# Redesigning a minibinder for the immunity protein Imm3

The target was Imm3, a bacterial immunity protein. Its binding site was mostly helical and mixed aromatic and aliphatic side chains with charged ones, many of them acidic.

Target sequence: MDKWSYEELQEFIHEDIEEFMGDGLDIRQASSRVQVEYAKSIEDSELEKLIIYMVLCEEGVKHGFLRDDIKEQTQELLRRIDLGYCDPQLSDEERLKLRDDMNRTSSLLA

Starting minibinder, 84 residues: MKEAKELFEEFLKVSSDEGNDDILNFMAKSAKKKVLAPGNVLRIKFFLPNFKKGYEERKGKYSEEQREIVEKIIEVLEEYVKEN

Structure prediction before any mutation:
Amino acid sequence: MDKWSYEELQEFIHEDIEEFMGDGLDIRQASSRVQVEYAKSIEDSELEKLIIYMVLCEEGVKHGFLRDDIKEQTQELLRRIDLGYCDPQLSDEERLKLRDDMNRTSSLLA
Amino acid sequence: MKEAKELFEEFLKVSSDEGNDDILNFMAKSAKKKVLAPGNVLRIKFFLPNFKKGYEERKGKYSEEQREIVEKIIEVLEEYVKEN
């Protein structure tokens, strides 16, 4: 009960993008807003940063514009992240989902 | 959670002249819509550290009235998270 869920973080970012775009921001502005609103998460946790940035990549491609800096930082994280050492709090199920999501994002960015 | 909703609304009212570029205005709007839904403790636990960071980085540009409201919001939400 005291730790976040991987799927819920993904849902939060998707919802926030939809809200910002519904308020009149384009996908570039919405992505920047997420980066600022989640700055502590991005600064403090490579895993949270990766999860947030994978969603930003999906939304960017879906809406027709993915910023180069988001793409490049996501690709760098995909190369560096070691699931076993970066966050031992993930369940086995969450680790499998993360691996699948990372593979999907790598393909999306290729 | 009614108290937090009213405090976010008060903050947005006091801050209406600052436009949409202020990060705390955007986070307050998000909180009203999504964060303060009943049973949404996990959303609040994730939201609150990010909201506090945004506030601390920008504290000096807010009026005393704005700061008082934001600090009360943080207090109320911290108590809610502690109890749940």
């Amino acid at each position: 009960m005291d730790k976040w869920s991987y799927e819920e973080l993904q849902e939060f970012i998707h919802e926030d993008i939809e809200e910002f775009m519904g308020d009149g921001l384009d996908i570039r502005q919405a992505s920047s807003r997420v980066q600022v609103e989640y700055a502590k998460s991005i600064e403090d946790s490579e895993l949270e940063k990766l999860i947030i940035y994978m969603v930003l990549c999906e939304e960017g491609v879906k809406h027709g514009f993915l910023r180069d800096d988001i793409k490049e930082q996501t690709q760098e994280l995909l190369r560096r992240i070691d699931l076993g050492y970066c966050d031992p709090q993930l369940s086995d199920e969450e680790r499998l989902k993360l691996r699948d999501d990372m593979n999907r994002t790598s393909s999306l960015l290729a | 959670m009614k108290e937090a909703k009213e405090l976010f609304e008060e903050f947005l009212k006091v801050s209406s002249d600052e436009g949409n570029d202020d990060i705390l205005n955007f986070m307050a709007k998000s909180a009203k819509k999504k964060v303060l839904a009943p049973g949404n403790v996990l959303r609040i636990k994730f939201f609150l550290p990010n909201f506090k960071k945004g506030y601390e980085e920008r504290k000096g540009k807010y009026s005393e009235e704005q700061r008082e409201i934001v600090e009360k919001i943080i207090e109320v939400l911290e108590e809610y998270v502690k109890e749940n």

The binder faced this site mainly with helices 2 and 3. Each variant introduced substitutions into the best binder so far, called the parent sequence, and was compared with it. All structures and outcomes came from computer prediction, and nothing was measured in a lab.

## 1. Positions 27 and 50

Met27 to Arg in helix 2 and Asn50 to Gln in helix 3 sent computed binding sharply down. Met27 had rested against target Glu37, while Asn50 had hydrogen-bonded to target Ser41 and the backbone of Lys40. The variant could not be placed reliably on Imm3, leaving the role of each substitution unclear.

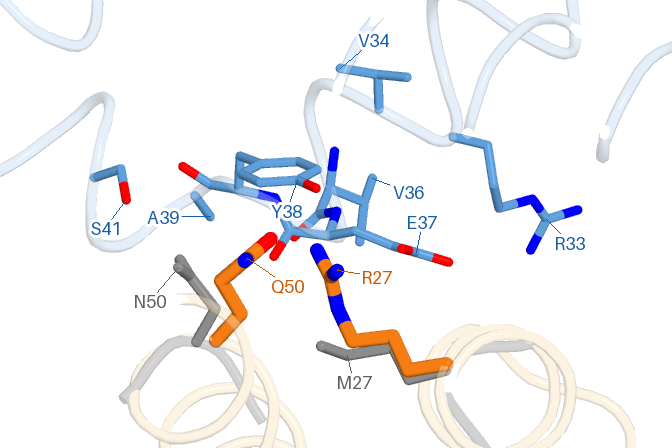
Asn50 to Gln and Met27 to Arg overlaid on the parent pose near target Glu37, Tyr38 and Ser41, with old side chains gray, new ones orange and target residues blue. The close-ups each come from a single predicted structure, whose polar contacts are dashed; the text follows the consensus of the predictions, so the two can differ.

## 2. Positions 42 and 46

With Leu42 to Glu and Phe46 to Lys, both in helix 3, the design ranked far worse. Leu42 had touched target Trp4 and Glu8, and Phe46 had lain against target Leu9 and Phe12. No dependable binding mode emerged, perhaps because burying charges against this largely hydrophobic patch was costly.

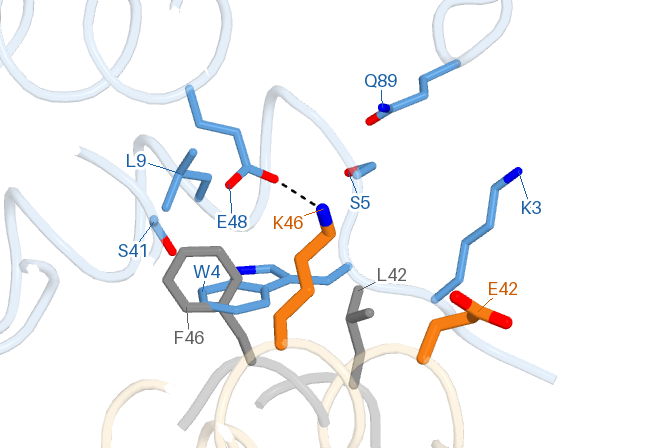
Phe46 to Lys and Leu42 to Glu near target Trp4, Ser5 and Leu9.

## 3. Positions 21 and 22

The loop substitutions Asp21 to Trp and Asp22 to Ala were expected to reduce affinity greatly. Asp21 had made a backbone hydrogen bond to target Arg33, and Asp22 had no consistent partner. The variant's placement was uncertain, and those sparse contacts did not explain so large a loss.

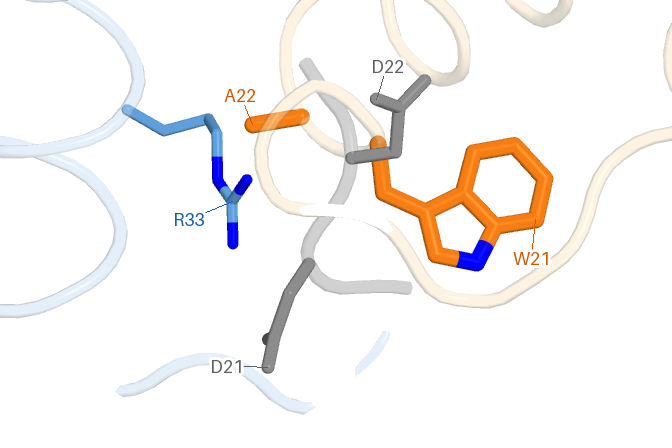
Asp21 to Trp and Asp22 to Ala overlaid on the parent pose beside target Arg33.

## 4. Positions 53 and 54

After Lys53 to Tyr and Gly54 to Gln in helix 3, computed binding went up. Tyr53 kept the packing against target Ala39 and Lys40 but gave up lysine's salt bridge to Glu43. Gln54 hydrogen-bonded to the backbone of target Val36, where glycine had offered no side chain. Either substitution could have driven the gain, and both entered the parent sequence.

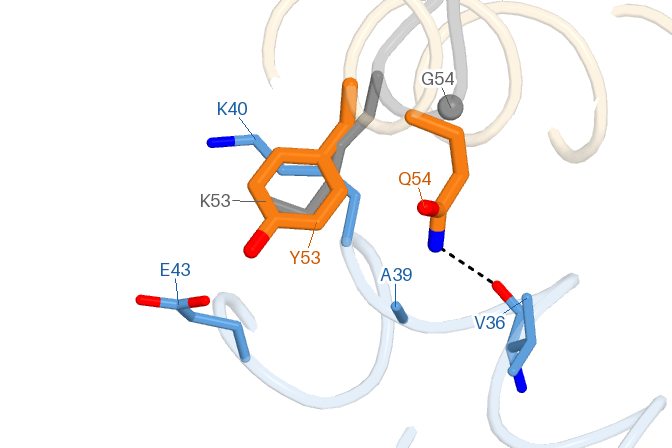
Lys53 to Tyr and Gly54 to Gln with target Val36, Ala39, Lys40 and Glu43.

## 5. Positions 20, 46, 53 and 54

A variant combining Asn20 to Asp, Phe46 to Arg, Tyr53 to Lys and Gln54 to Gly ranked far worse and had no well-defined pose. The last two substitutions merely restored starting residues, so suspicion fell on the others. Loop residue Asn20 had only grazed target Arg33, which made a charge at position 46, facing target Leu9 and Phe12, the likelier cause.

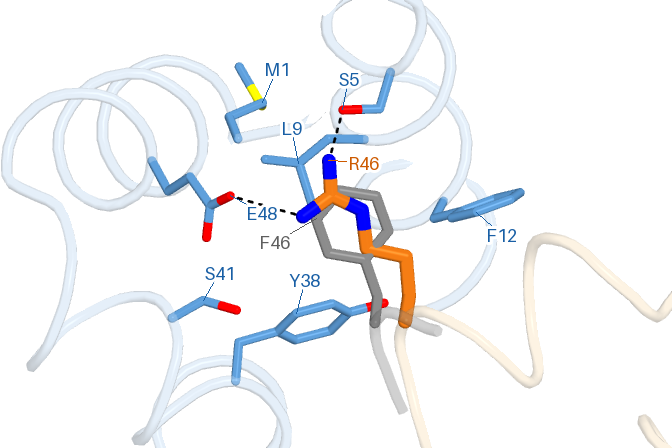
Phe46 to Arg among target Leu9, Phe12 and Tyr38.

## 6. Positions 26 and 46

Phe26 to Gln in helix 2 and Phe46 to Ile in helix 3 were together expected to enhance affinity. Gln26 lost the ring's contact with target Val36 but stayed against Arg33 and added a hydrogen bond to it. Ile46 remained on target Phe12 and exchanged Leu9 for Trp4 and Tyr38, suggesting that a compact, branched side chain suited these aromatic neighbours. Both substitutions were carried forward.

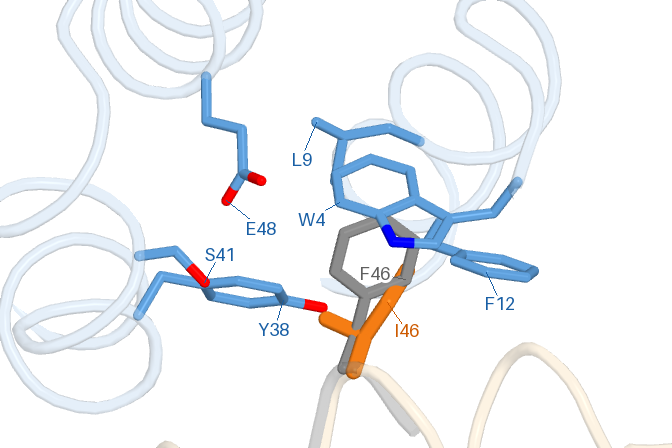
Phe46 to Ile with target Trp4, Leu9, Phe12 and Tyr38.

## 7. Positions 26 and 43

With Gln26 to Phe and, in helix 3, Arg43 to Lys, computed binding fell steeply. Phe26 leaned on target Phe20 and lacked glutamine's hydrogen bond to Arg33. Lys43 still touched target Phe12 but paired with Glu15 instead of Asp16, and binder Lys33 lost a salt bridge to target Asp23. Positive charge alone may not have replaced arginine's broad hydrogen-bonding group, although the two effects were not separated.

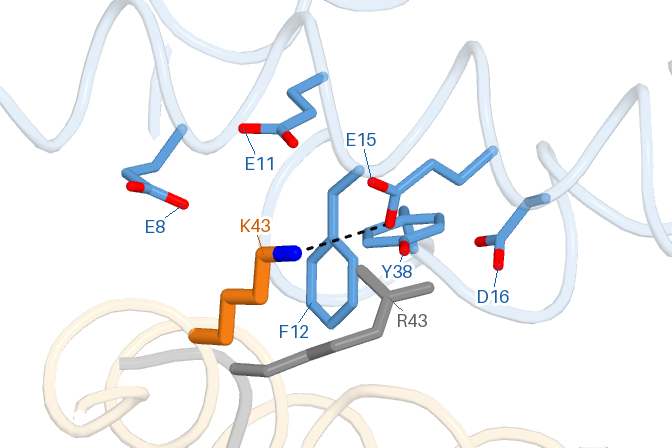
Arg43 to Lys beside target Phe12, Glu15 and Asp16.

## 8. Positions 23 and 36

Ile23 to Val in helix 2, paired with Leu36 to Gln in a loop, ranked better. Valine sat against target Val36 as isoleucine had, and binder position 36 made no lasting contact in either form. Binder Leu42 picked up target Ser5, but the contacts offered no clear explanation. Both substitutions joined the parent sequence.

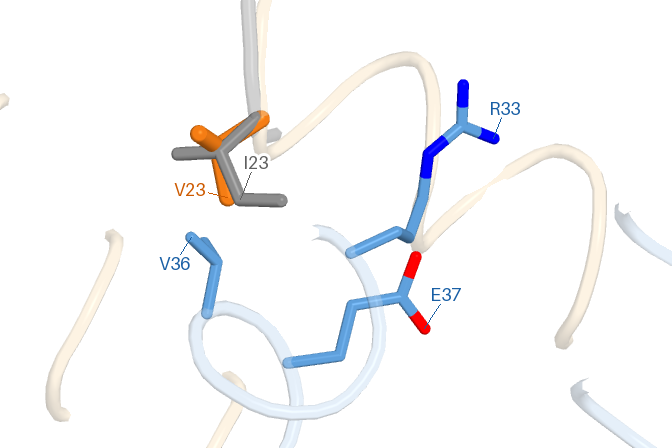
Ile23 to Val near target Arg33, Val36 and Glu37.

## 9. Positions 26, 27, 30 and 43

Gln26 to Trp, Met27 to Arg, Ser30 to His and Arg43 to Ile were expected to reduce affinity substantially. The binder shifted, and helix 2 gained contacts: Trp26 spread from target Arg33 onto Phe20, Val36 and Glu37, while Arg27 and His30 hydrogen-bonded to target Tyr38 and Glu19, respectively.

Ile43, however, kept only its packing against target Phe12. Arginine had also bonded to that residue's backbone and formed salt bridges with target Glu15 and Asp16. Losing these links plausibly outweighed the additions.

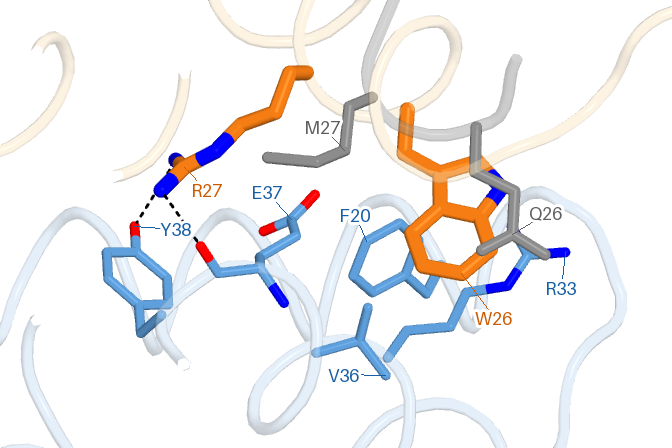
Gln26 to Trp and Met27 to Arg with target Phe20, Arg33, Val36, Glu37 and Tyr38.

## 10. Positions 34, 43, 50 and 53

Carrying Lys34 to Arg, Arg43 to His, Asn50 to Gln and Tyr53 to Trp, this variant ranked far worse. Arg34 in helix 2 added a salt bridge to target Glu15, and Trp53 reached target Glu43. But the shorter, mostly neutral His43 lost arginine's salt bridges and only brushed target Phe12, while Gln50 missed asparagine's bond to the backbone of target Ala39. Either loss could have contributed.

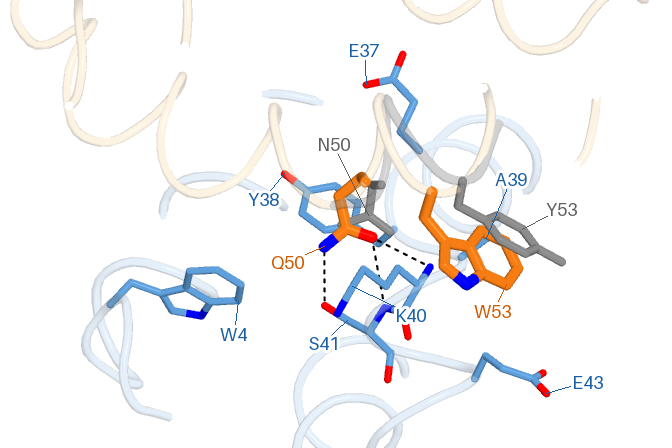
Asn50 to Gln and Tyr53 to Trp beside target Ala39, Lys40, Ser41 and Glu43.

## 11. Positions 26 and 46

Gln26 to Phe and Ile46 to Phe left computed binding about the same. Phe26 covered target Phe20 and Val36 as well as Arg33, and Phe46 kept target Phe12 while trading Tyr38 for Ser5 and Leu9. This reversed variant 6 at no clear cost, so that earlier advantage may have depended on the surrounding sequence. The parent kept Gln26 and Ile46.

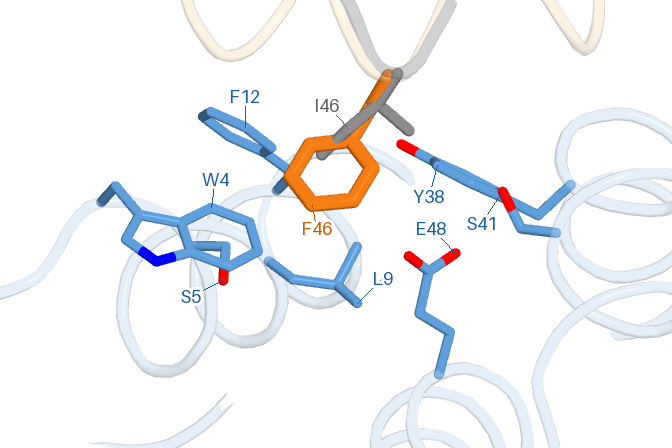
Ile46 to Phe among target Ser5, Leu9, Phe12 and Tyr38.

## 12. Positions 46 and 53

Ile46 to Arg with Tyr53 to Lys drove computed binding far down. Ile46 had nestled against target Phe12 and Tyr38, and Tyr53 against target Ala39 and Lys40, but the variant yielded no trustworthy complex. Because Lys53 had been compatible with the starting pose, a charge at position 46 was again the stronger suspect.

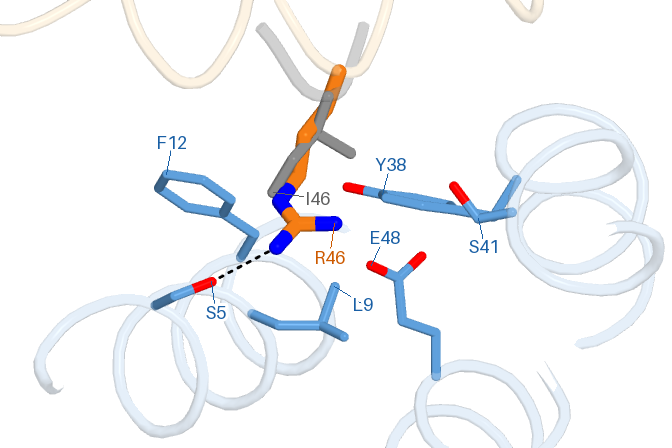
Ile46 to Arg near target Leu9, Phe12, Tyr38 and Glu48.

## 13. Positions 30 and 46

With Ser30 to Met in helix 2 and Ile46 to Tyr in helix 3, the ranking was essentially unchanged. Serine had hardly reached target Glu19, whereas methionine lay across Asp16, Glu19 and Phe20. Tyr46 held on to target Phe12 and met Leu9 and Glu48 in place of Tyr38. Position 46 seemed to accept another uncharged ring, but the extra packing brought no net benefit, and neither substitution was kept.

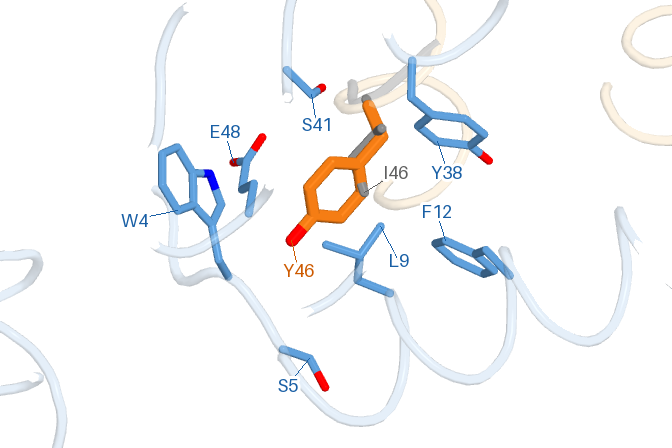
Ile46 to Tyr with target Leu9, Phe12, Tyr38 and Glu48.

## 14. Positions 43 and 46

Arg43 to Ser and Ile46 to Leu were expected to reduce affinity severely. Leu46 preserved isoleucine's contacts with target Phe12 and Tyr38 and added Leu9. Ser43 still touched target Phe12 but lost the backbone hydrogen bond and both salt bridges, and binder Lys34 and Asn50 each lost a polar link too. Since leucine was a conservative replacement, removing arginine was the more probable cause.

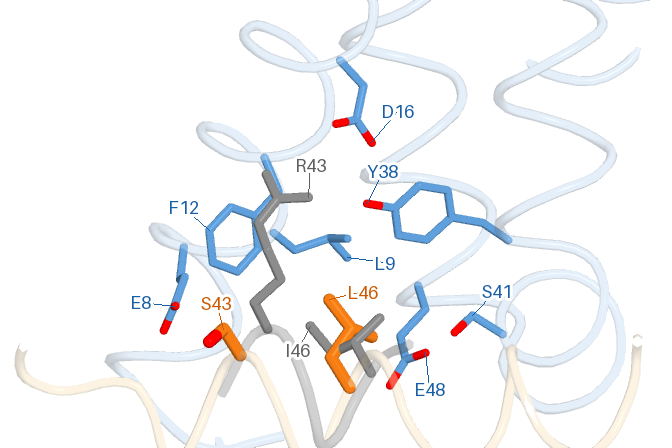
Ile46 to Leu and Arg43 to Ser beside target Leu9, Phe12, Asp16 and Tyr38.

## 15. Positions 25, 42, 48 and 57

Asn25 to Tyr in helix 2, with Leu42 to Lys, Leu48 to Ile and Glu57 to Lys in helix 3, ranked better. Of these positions, only 42 consistently touched Imm3. Lysine retained leucine's packing against target Glu8 and Phe12, swapped Ser5 for Trp4, and formed a salt bridge with Glu8. Nearby, binder Lys45 and Ile46 gained contact with target Lys3, and Ile46 with target Trp4.

Lysine's hydrocarbon stem and charged tip plausibly suited this aromatic and acidic edge, though the other substitutions may have helped indirectly. All four passed into the parent sequence.

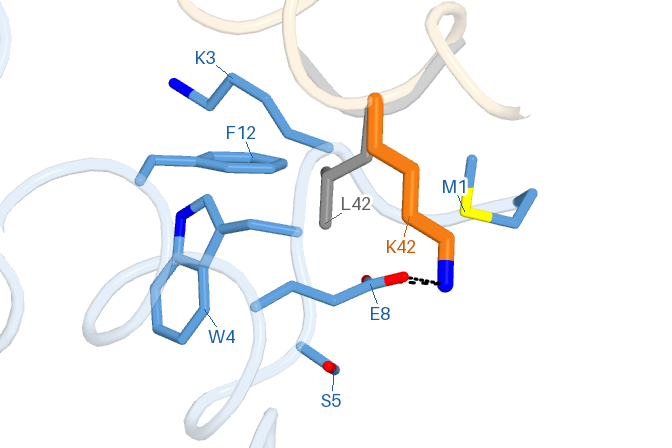
Leu42 to Lys with target Trp4, Ser5, Glu8 and Phe12.

## 16. Positions 23 and 54

Following Val23 to Leu and Gln54 to Met, computed binding went down. Leu23 touched target Val36 as valine had. Met54 only skimmed that residue and could not donate glutamine's hydrogen bond to its backbone. The missing bond was a reasonable explanation, although the larger side chain at 23 may also have mattered.

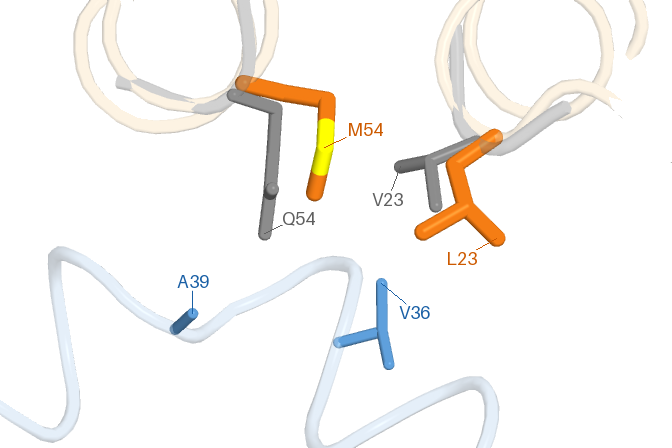
Val23 to Leu and Gln54 to Met near target Val36 and Ala39.

## 17. Positions 33 and 54

The pairing of Lys33 to Asn in helix 2 with Gln54 to Met ranked worse. Short, neutral Asn33 lost lysine's salt bridges to target Glu19 and Asp23. Met54 did pack against target Val36 this time, still without the hydrogen bond. A second decline with methionine suggested that the bond was useful, though neither variant isolated it.

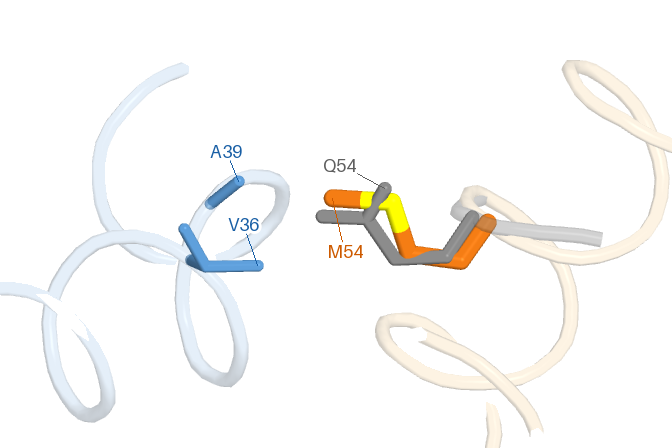
Gln54 to Met beside target Val36 and Ala39.

## 18. Positions 26 and 50

Gln26 to Glu and Asn50 to Trp were expected to reduce affinity by a wide margin. Gln26 had engaged target Arg33, and Asn50 had hydrogen-bonded along the target backbone from Ala39 to Ser41. The variant found no convincing placement. Tryptophan was probably too bulky for asparagine's niche, and another negative charge may have been unwelcome near an acidic surface.

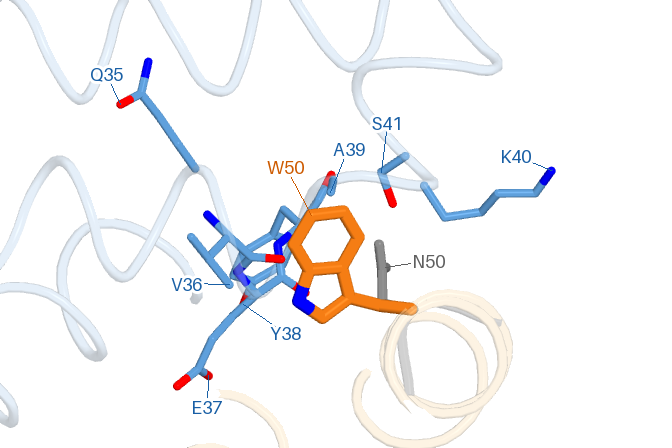
Asn50 to Trp overlaid on the parent pose with target Tyr38, Ala39, Lys40 and Ser41.

## The final design

The best design overall was variant 15, which also inherited the substitutions of variants 4, 6 and 8. It ranked far better than the starting binder, and its interface was predicted with confidence.

Final sequence: MKEAKELFEEFLKVSSDEGNDDVLYQMAKSAKKKVQAPGNVKRIKIFIPNFKYQYEKRKGKYSEEQREIVEKIIEVLEEYVKEN

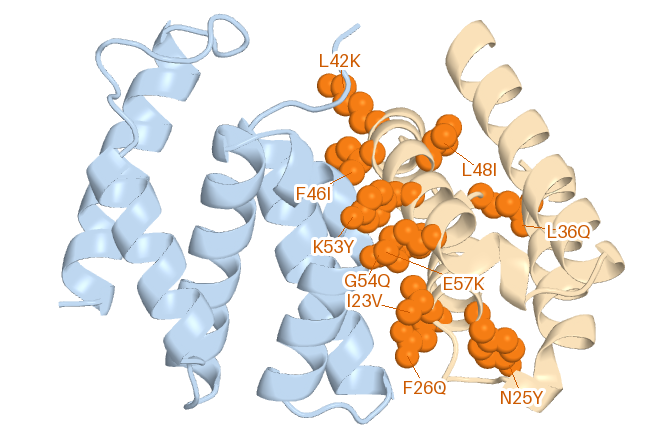
The final complex, with Imm3 pale blue, the binder pale orange and side chains that differ from the start as orange spheres.

## What Imm3 wanted from a binder

Substitutions always came in groups, so preferences at single positions remained inferences. The predictions most clearly favored three features of binder helix 3. Arg43 lay on target Phe12 while pairing with Glu15 and Asp16. An uncharged, hydrophobic side chain at 46, whether Ile, Phe or Tyr, covered the patch around target Phe12. Small, polar Asn50 bonded to the target backbone from Ala39 to Ser41.

Around this core, the predictions favored lysines at binder positions 33, 34 and 42, facing target Asp23, Glu19, Asp16 and Glu8, along with Tyr53 over target Ala39 and Lys40 and a hydrogen-bond donor at 54 for the backbone of target Val36. Binder Val23, Gln26 and Met27 supplied packing against target Val36, Arg33 and Glu37, respectively.

The predictions argued against replacing Arg43, even with lysine, enlarging Asn50, putting a charge at 46 or methionine at 54, and exchanging the loop aspartates at 21 and 22 for nonpolar residues. They favored keeping the central polar contacts intact over adding bulk around them.